# Nanobody design against an arsenate reductase

The target is arsenate reductase from Rhodobacterales: MIIYGLKTCDTCRKAAKALPGAVLRDVREAAVPQPILRAAHQQFGAALVNTRSTTWRTIPEDSRGGDPLELIAQYPAVMKRPLIDAGGTFYLGWGKDVQAALL

The starting nanobody, numbered sequentially along its chain: QVQLQESGGGLVQPGGSLRLSCAASGRSVSDDIMSWFRQAPGKEREFVAVAFDYRGRTFYADSVQGRFTVSRDDAKNTVYLQMNSLKPEDTAVYYCAIEDLRSSDPNNEYWGQGTQVTVSA

Predicted starting complex, target first:
Amino acid sequence: MIIYGLKTCDTCRKAAKALPGAVLRDVREAAVPQPILRAAHQQFGAALVNTRSTTWRTIPEDSRGGDPLELIAQYPAVMKRPLIDAGGTFYLGWGKDVQAALL
Amino acid sequence: QVQLQESGGGLVQPGGSLRLSCAASGRSVSDDIMSWFRQAPGKEREFVAVAFDYRGRTFYADSVQGRFTVSRDDAKNTVYLQMNSLKPEDTAVYYCAIEDLRSSDPNNEYWGQGTQVTVSA
């Protein structure tokens, strides 16, 4: 089980602590592998990206319509967190529905 | 709670320079992304420069590339914008912003009140 997020993120750390054997990977230190990111995007679509963030606003307007997977690779903080890969089944965030599925 | 206070704006002639400061208080922002935006009269707020907290990466809007430099002093909890070769089109209110990377809440941005920069002969 791999948790993609940020080591600074309180929610990501809570998820890692609650899930025995889970590894928290900081996406600014190592990008989410493109096959994983593509699979997560197929499941979550636009919900994978935080377009309200100041990081999103730093992206040139001409580039915002581009491939969201390339945008996440260049600007990791726009990916909503945590992204949890539970043996190929993906979960996004740490809400009650995710906790009910994984705990 | 983080609060941001910009300073260093003013009136300057074309070709001149200014250094803006943004002091953060309430907590350390060394782990956050710090950015500068600006808003000219009658226009939308636009991106100017960003200082990512990790690995020291910076990024600039095309209109300011090579003229502006963003830097951070994490010991002073402060981000700077050195503006050189100023042009009349740089006239705007300049805003500092942070993105709180400790939060997973999509509403994780904080803004200062802005400082006026006027480039006029």

All structures and binding changes here are computed predictions, not laboratory measurements.

## 1. D31G

Problem: The binder's Asp31, in CDR1, rests against target Thr8. What does D31G do?

Solution: The variant is predicted to bind worse, with no reliable placement on the target. Glycine may sacrifice the contact and loosen the loop.

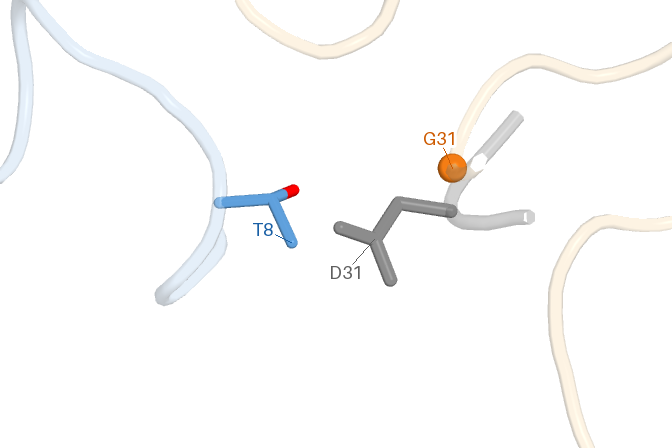
D31G near target Thr8, with the old side chain gray, the new one orange and target residues blue. Throughout, dashed lines are the polar contacts of just the one model drawn; the description keeps to bonds found in a majority of the models.

## 2. E109S

Problem: The binder's Glu109, in CDR3, touches target Thr54 and forms a salt bridge with target Arg57. How does E109S fare?

Solution: It is expected to be a much stronger binder and becomes the working design. Ser109 hydrogen-bonds to the Thr54 backbone, and the binder's Trp111 gains contact with target Arg57. A smaller side chain may let these surfaces settle together, outweighing the lost salt bridge.

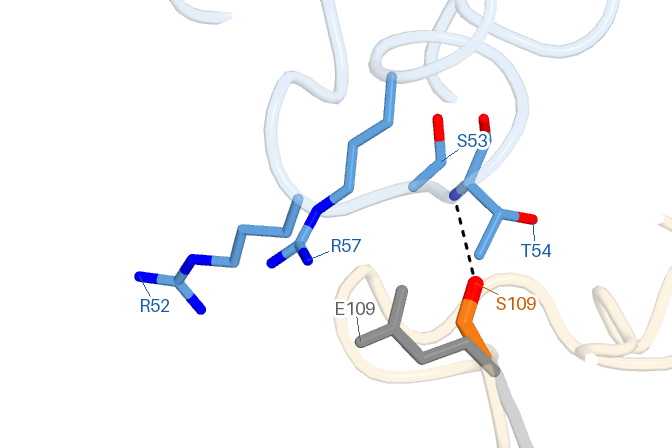
E109S with target Arg52, Ser53, Thr54 and Arg57.

## 3. D53L

Problem: The binder's Asp53, in CDR2, forms a salt bridge with target Arg28. What follows from D53L?

Solution: The predicted effect is negative. Leucine makes no lasting target contact, and the lost charge pairing probably explains the decline.

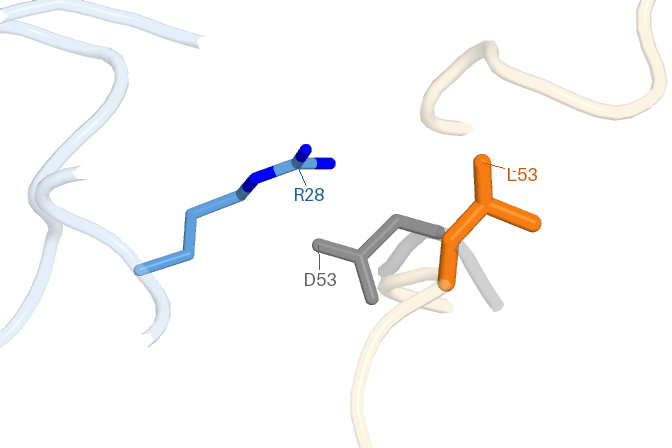
D53L beside target Arg28.

## 4. N108K

Problem: The binder's Asn108, in CDR3, only grazes target Asn50, Ser53 and Arg81. What happens with N108K?

Solution: Predicted binding is far worse, and the complex's arrangement becomes uncertain. A long, positive side chain may crowd this spot or repel Arg81.

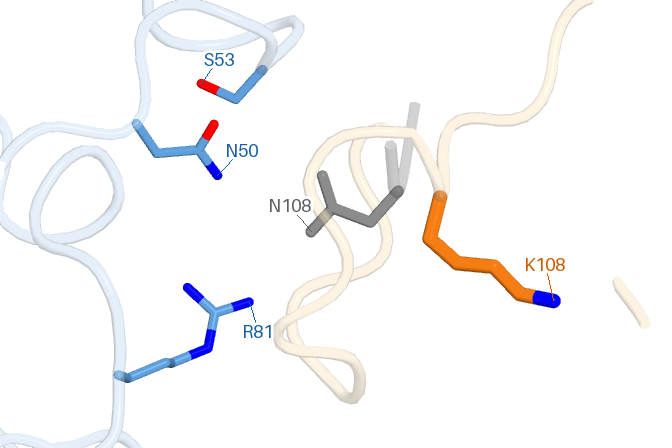
N108K with target Asn50, Ser53 and Arg81.

## 5. E99P

Problem: The binder's Glu99, in CDR3, hydrogen-bonds to both backbone and side chains of target Thr54 and Thr55. What is the effect of E99P?

Solution: A much weaker binder is expected, and no dependable pose emerges. Proline cannot supply the carboxylate's hydrogen bonds and may also distort the loop.

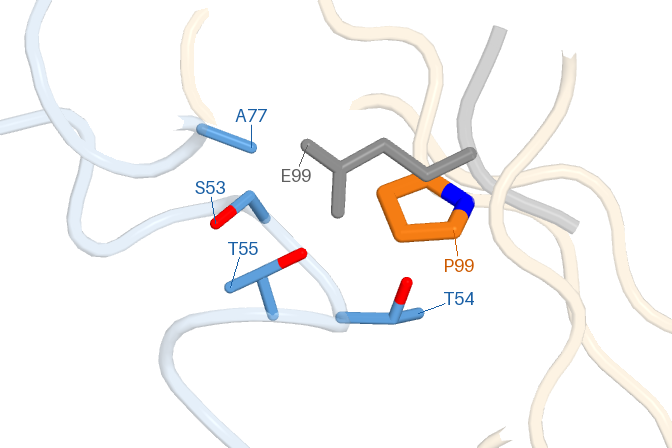
E99P overlaid on the earlier design's pose, with target Ser53, Thr54, Thr55 and Ala77.

## 6. V50M

Problem: The binder's Val50, in CDR2, lies against target Thr58. How does V50M compare?

Solution: The predicted effect is strongly negative. Methionine still touches Thr58, so the contacts do not explain the drop; its extra length may fit poorly.

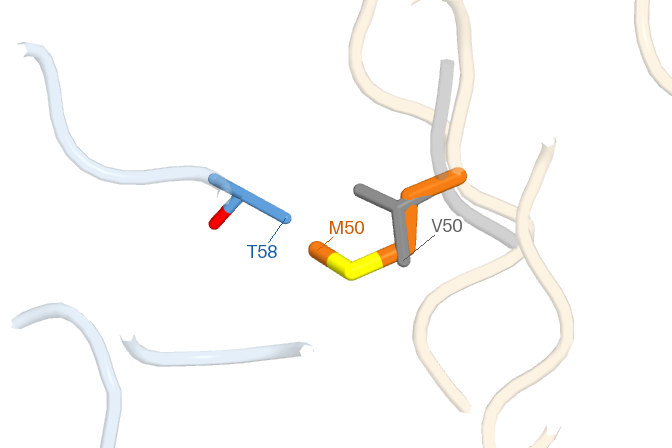
V50M beside target Thr58.

## 7. N107E

Problem: In the working design, the binder's CDR3 residue Asn107 only brushes target Arg52. What does N107E bring?

Solution: Predicted binding is essentially unchanged, so Asn107 stays. Glutamate lies against Arg52 and forms a salt bridge, but the cost of shedding water may cancel the benefit.

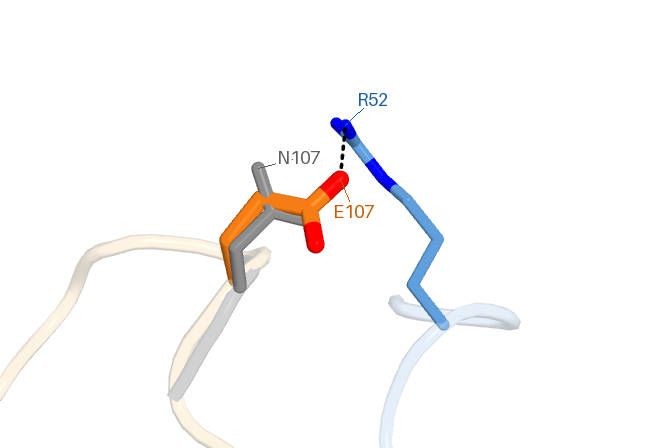
N107E beside target Arg52.

## 8. L101F

Problem: The binder's Leu101, in CDR3, sits against target Leu6, and its backbone hydrogen-bonds to target Thr8. How does L101F perform?

Solution: The variant is predicted to bind far worse and cannot be placed with confidence. The rigid ring may not fit the space leucine fills.

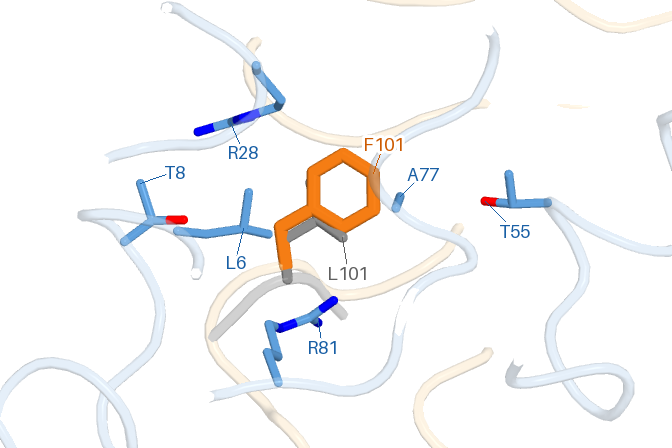
L101F with target residues including Leu6, Thr8 and Arg28.

## 9. D53W

Problem: The binder's Asp53 pairs with the positive charge of target Arg28. What does D53W do?

Solution: This variant is expected to be a weaker binder. Tryptophan lies against Arg28 but forms no salt bridge. Together with D53L, this suggests that charge matters more here than bulk.

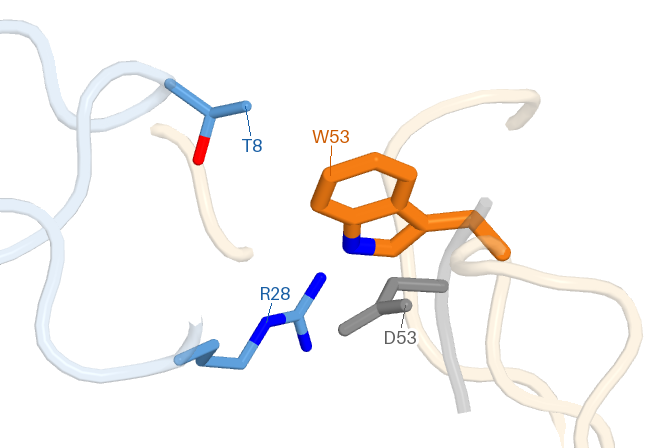
D53W with target Thr8 and Arg28.

## 10. L101W

Problem: The binder's Leu101 contacts target Leu6 and Thr8. What follows from L101W?

Solution: The predicted effect is strongly negative, leaving the binding pose in doubt. As with phenylalanine, an aromatic ring is probably too bulky.

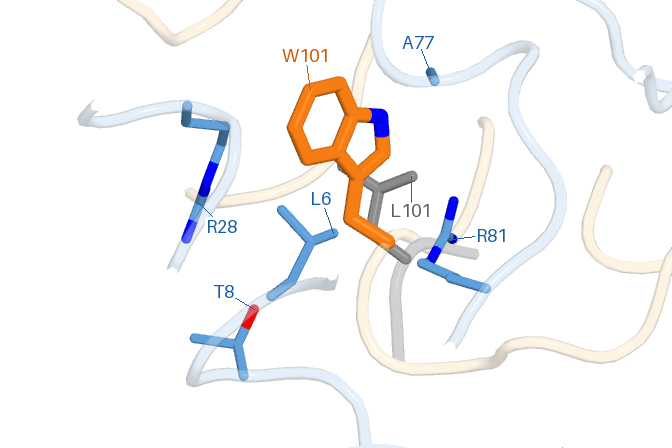
L101W with target residues including Leu6, Thr8 and Arg81.

## 11. L101V

Problem: At that same contact with target Leu6 and Thr8, how does the binder's L101V compare?

Solution: It is predicted to bind worse, though less severely than the aromatic variants. Valine touches both residues and keeps the backbone hydrogen bond, while the binder's Ser109 gains a hydrogen bond to target Thr54. The contacts show no obvious loss, but leucine's length may fill the space better.

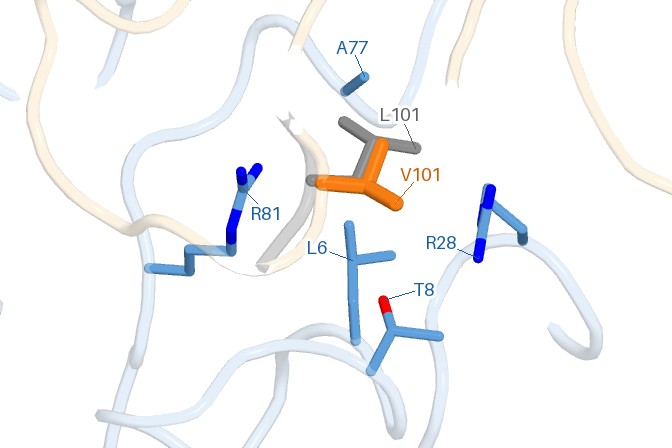
L101V with target residues including Leu6, Thr8 and Arg28.

## 12. S104Y

Problem: The binder's Ser104, in CDR3, hydrogen-bonds to target Thr11 and nestles against it and target Arg81. What happens with S104Y?

Solution: A far weaker binder is expected, with no trustworthy pose. Tyrosine also has a hydroxyl, but its ring probably puts that group out of position and crowds the site.

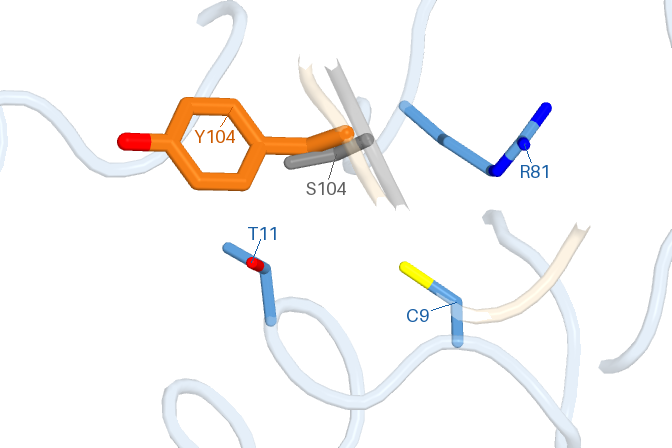
S104Y with target Cys9, Thr11 and Arg81.

## 13. P106D

Problem: The binder's Pro106, in CDR3, hydrogen-bonds through its backbone to target Asn50. What is the effect of P106D?

Solution: The predicted effect is positive, and the substitution joins E109S in the working design. Aspartate keeps the backbone bond, rests against Asn50 and forms a salt bridge with target Lys80. That charge pairing is a likely source of the gain.

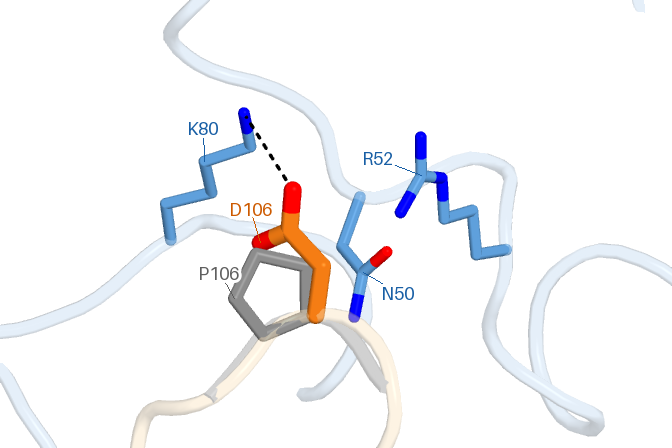
P106D with target Asn50, Arg52 and Lys80.

## 14. Y54A

Problem: The binder's Tyr54, in CDR2, initially touched target Arg28 but has no persistent contact in the working design. How does Y54A fare?

Solution: The variant is predicted to bind better and becomes the working design. Alanine makes no lasting contact either, but target Arg28 gains a hydrogen bond with the binder's Phe52 backbone and touches its Leu101. Removing the ring may let neighbors settle around Arg28, although this also brings the binder's like-charged Arg57 close.

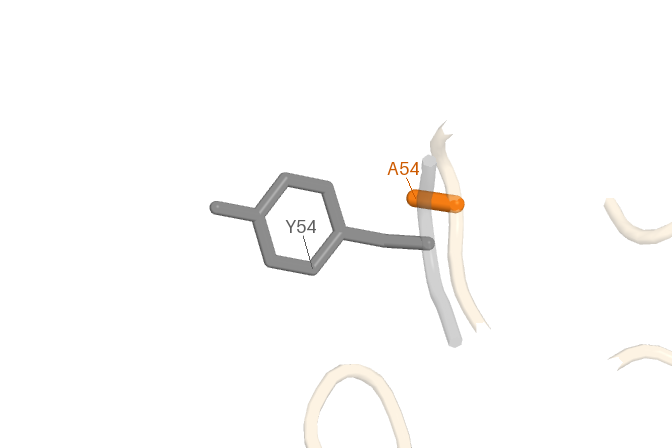
Y54A, with no target residue near enough to be drawn.

## 15. V50S

Problem: The binder's Val50 still touches target Thr58. What does V50S do?

Solution: Predicted binding is worse. Serine loses steady contact with the target. Taken with V50M, this suggests a preference for a nonpolar side chain of about valine's size.

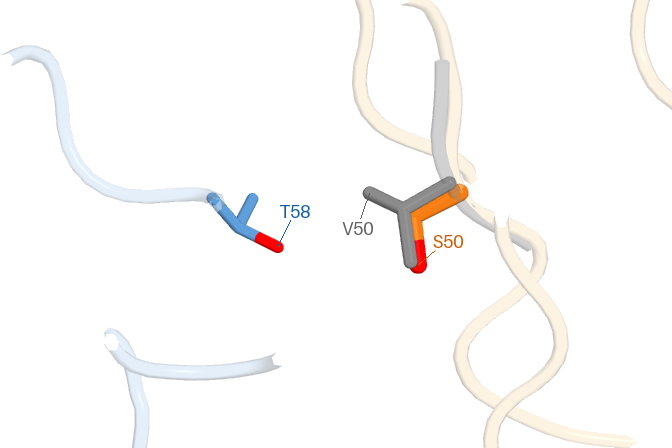
V50S beside target Thr58.

## 16. R102P

Problem: The binder's Arg102, in CDR3, shares a backbone-to-backbone hydrogen bond with target Asp10. How does R102P perform?

Solution: The variant is predicted to bind much worse, and its position on the target is unresolved. Proline lacks an amide hydrogen and restricts the backbone, either of which could disrupt this pairing.

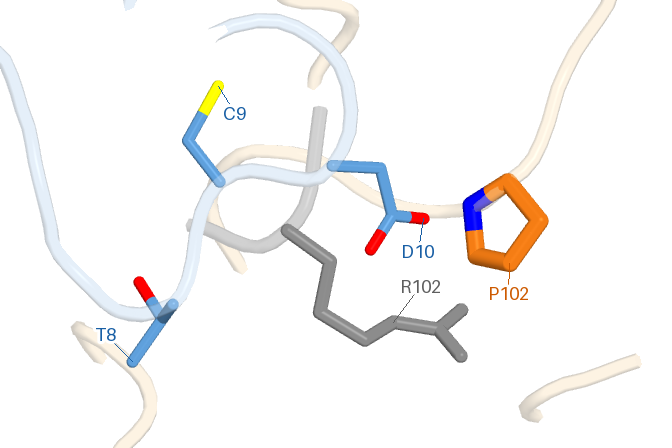
R102P overlaid on the earlier design's pose, with target Thr8, Cys9 and Asp10.

## 17. D106N

Problem: The binder's Asp106 contacts target Asn50 and forms a salt bridge with target Lys80. What follows from D106N?

Solution: The predicted effect is negative, so Asp106 stays. Asparagine keeps both the packing and the backbone bond with Asn50 but loses the salt bridge. Because the two side chains are similar in shape, the comparison points to charge.

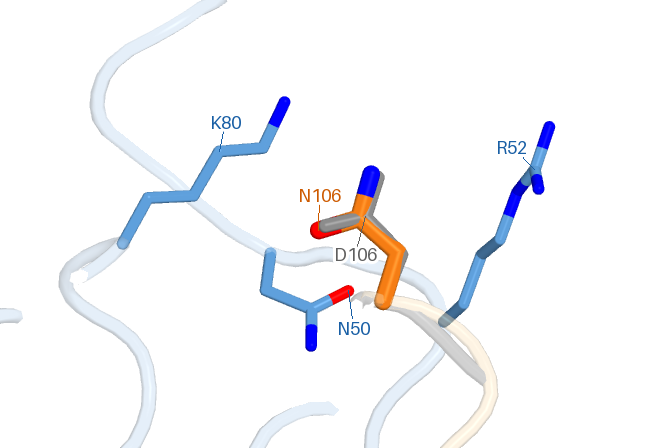
D106N with target Asn50, Arg52 and Lys80.

## The resulting design

The best design overall is E109S+P106D+Y54A, predicted to bind far better than the start, with a confidently modelled interface.

Its sequence: QVQLQESGGGLVQPGGSLRLSCAASGRSVSDDIMSWFRQAPGKEREFVAVAFDARGRTFYADSVQGRFTVSRDDAKNTVYLQMNSLKPEDTAVYYCAIEDLRSSDDNNSYWGQGTQVTVSA

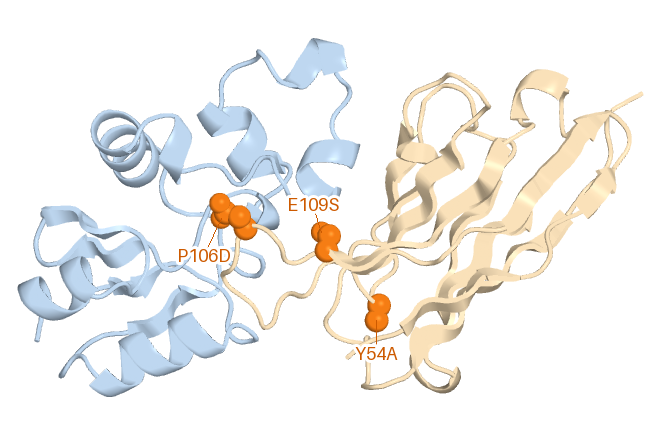
The final complex, with the target pale blue, the binder pale orange and the changed side chains as orange spheres.

## What this target wants

The predictions favor an interface carried largely by CDR3. The binder's Glu99 hydrogen-bonds to target Thr54 and Thr55, Leu101 supplies a medium-sized aliphatic group against target Leu6, and small, polar Ser104 meets target Thr11. The backbone at binder positions 101 to 103 bonds to target Thr8, Asp10 and Arg81.

Acidic side chains are favored at binder positions 53 and 106, opposite target Arg28 and Lys80. Salt bridges do not always help, however: adding one at 107 makes no clear predicted difference, and serine is preferred at 109 despite losing one. Alanine is favored over tyrosine at binder position 54, and compact, nonpolar valine at 50, against target Thr58. The framework's Phe37, Phe47 and Trp111 also cover target Thr54, Arg57 and Thr58, though they are not varied here.

In the binder, the predictions argue against aromatic rings at 101 and 104, proline at 99 and 102, lysine at 108, methionine or serine at 50, glycine at 31, and removing the negative charge at 53 or 106.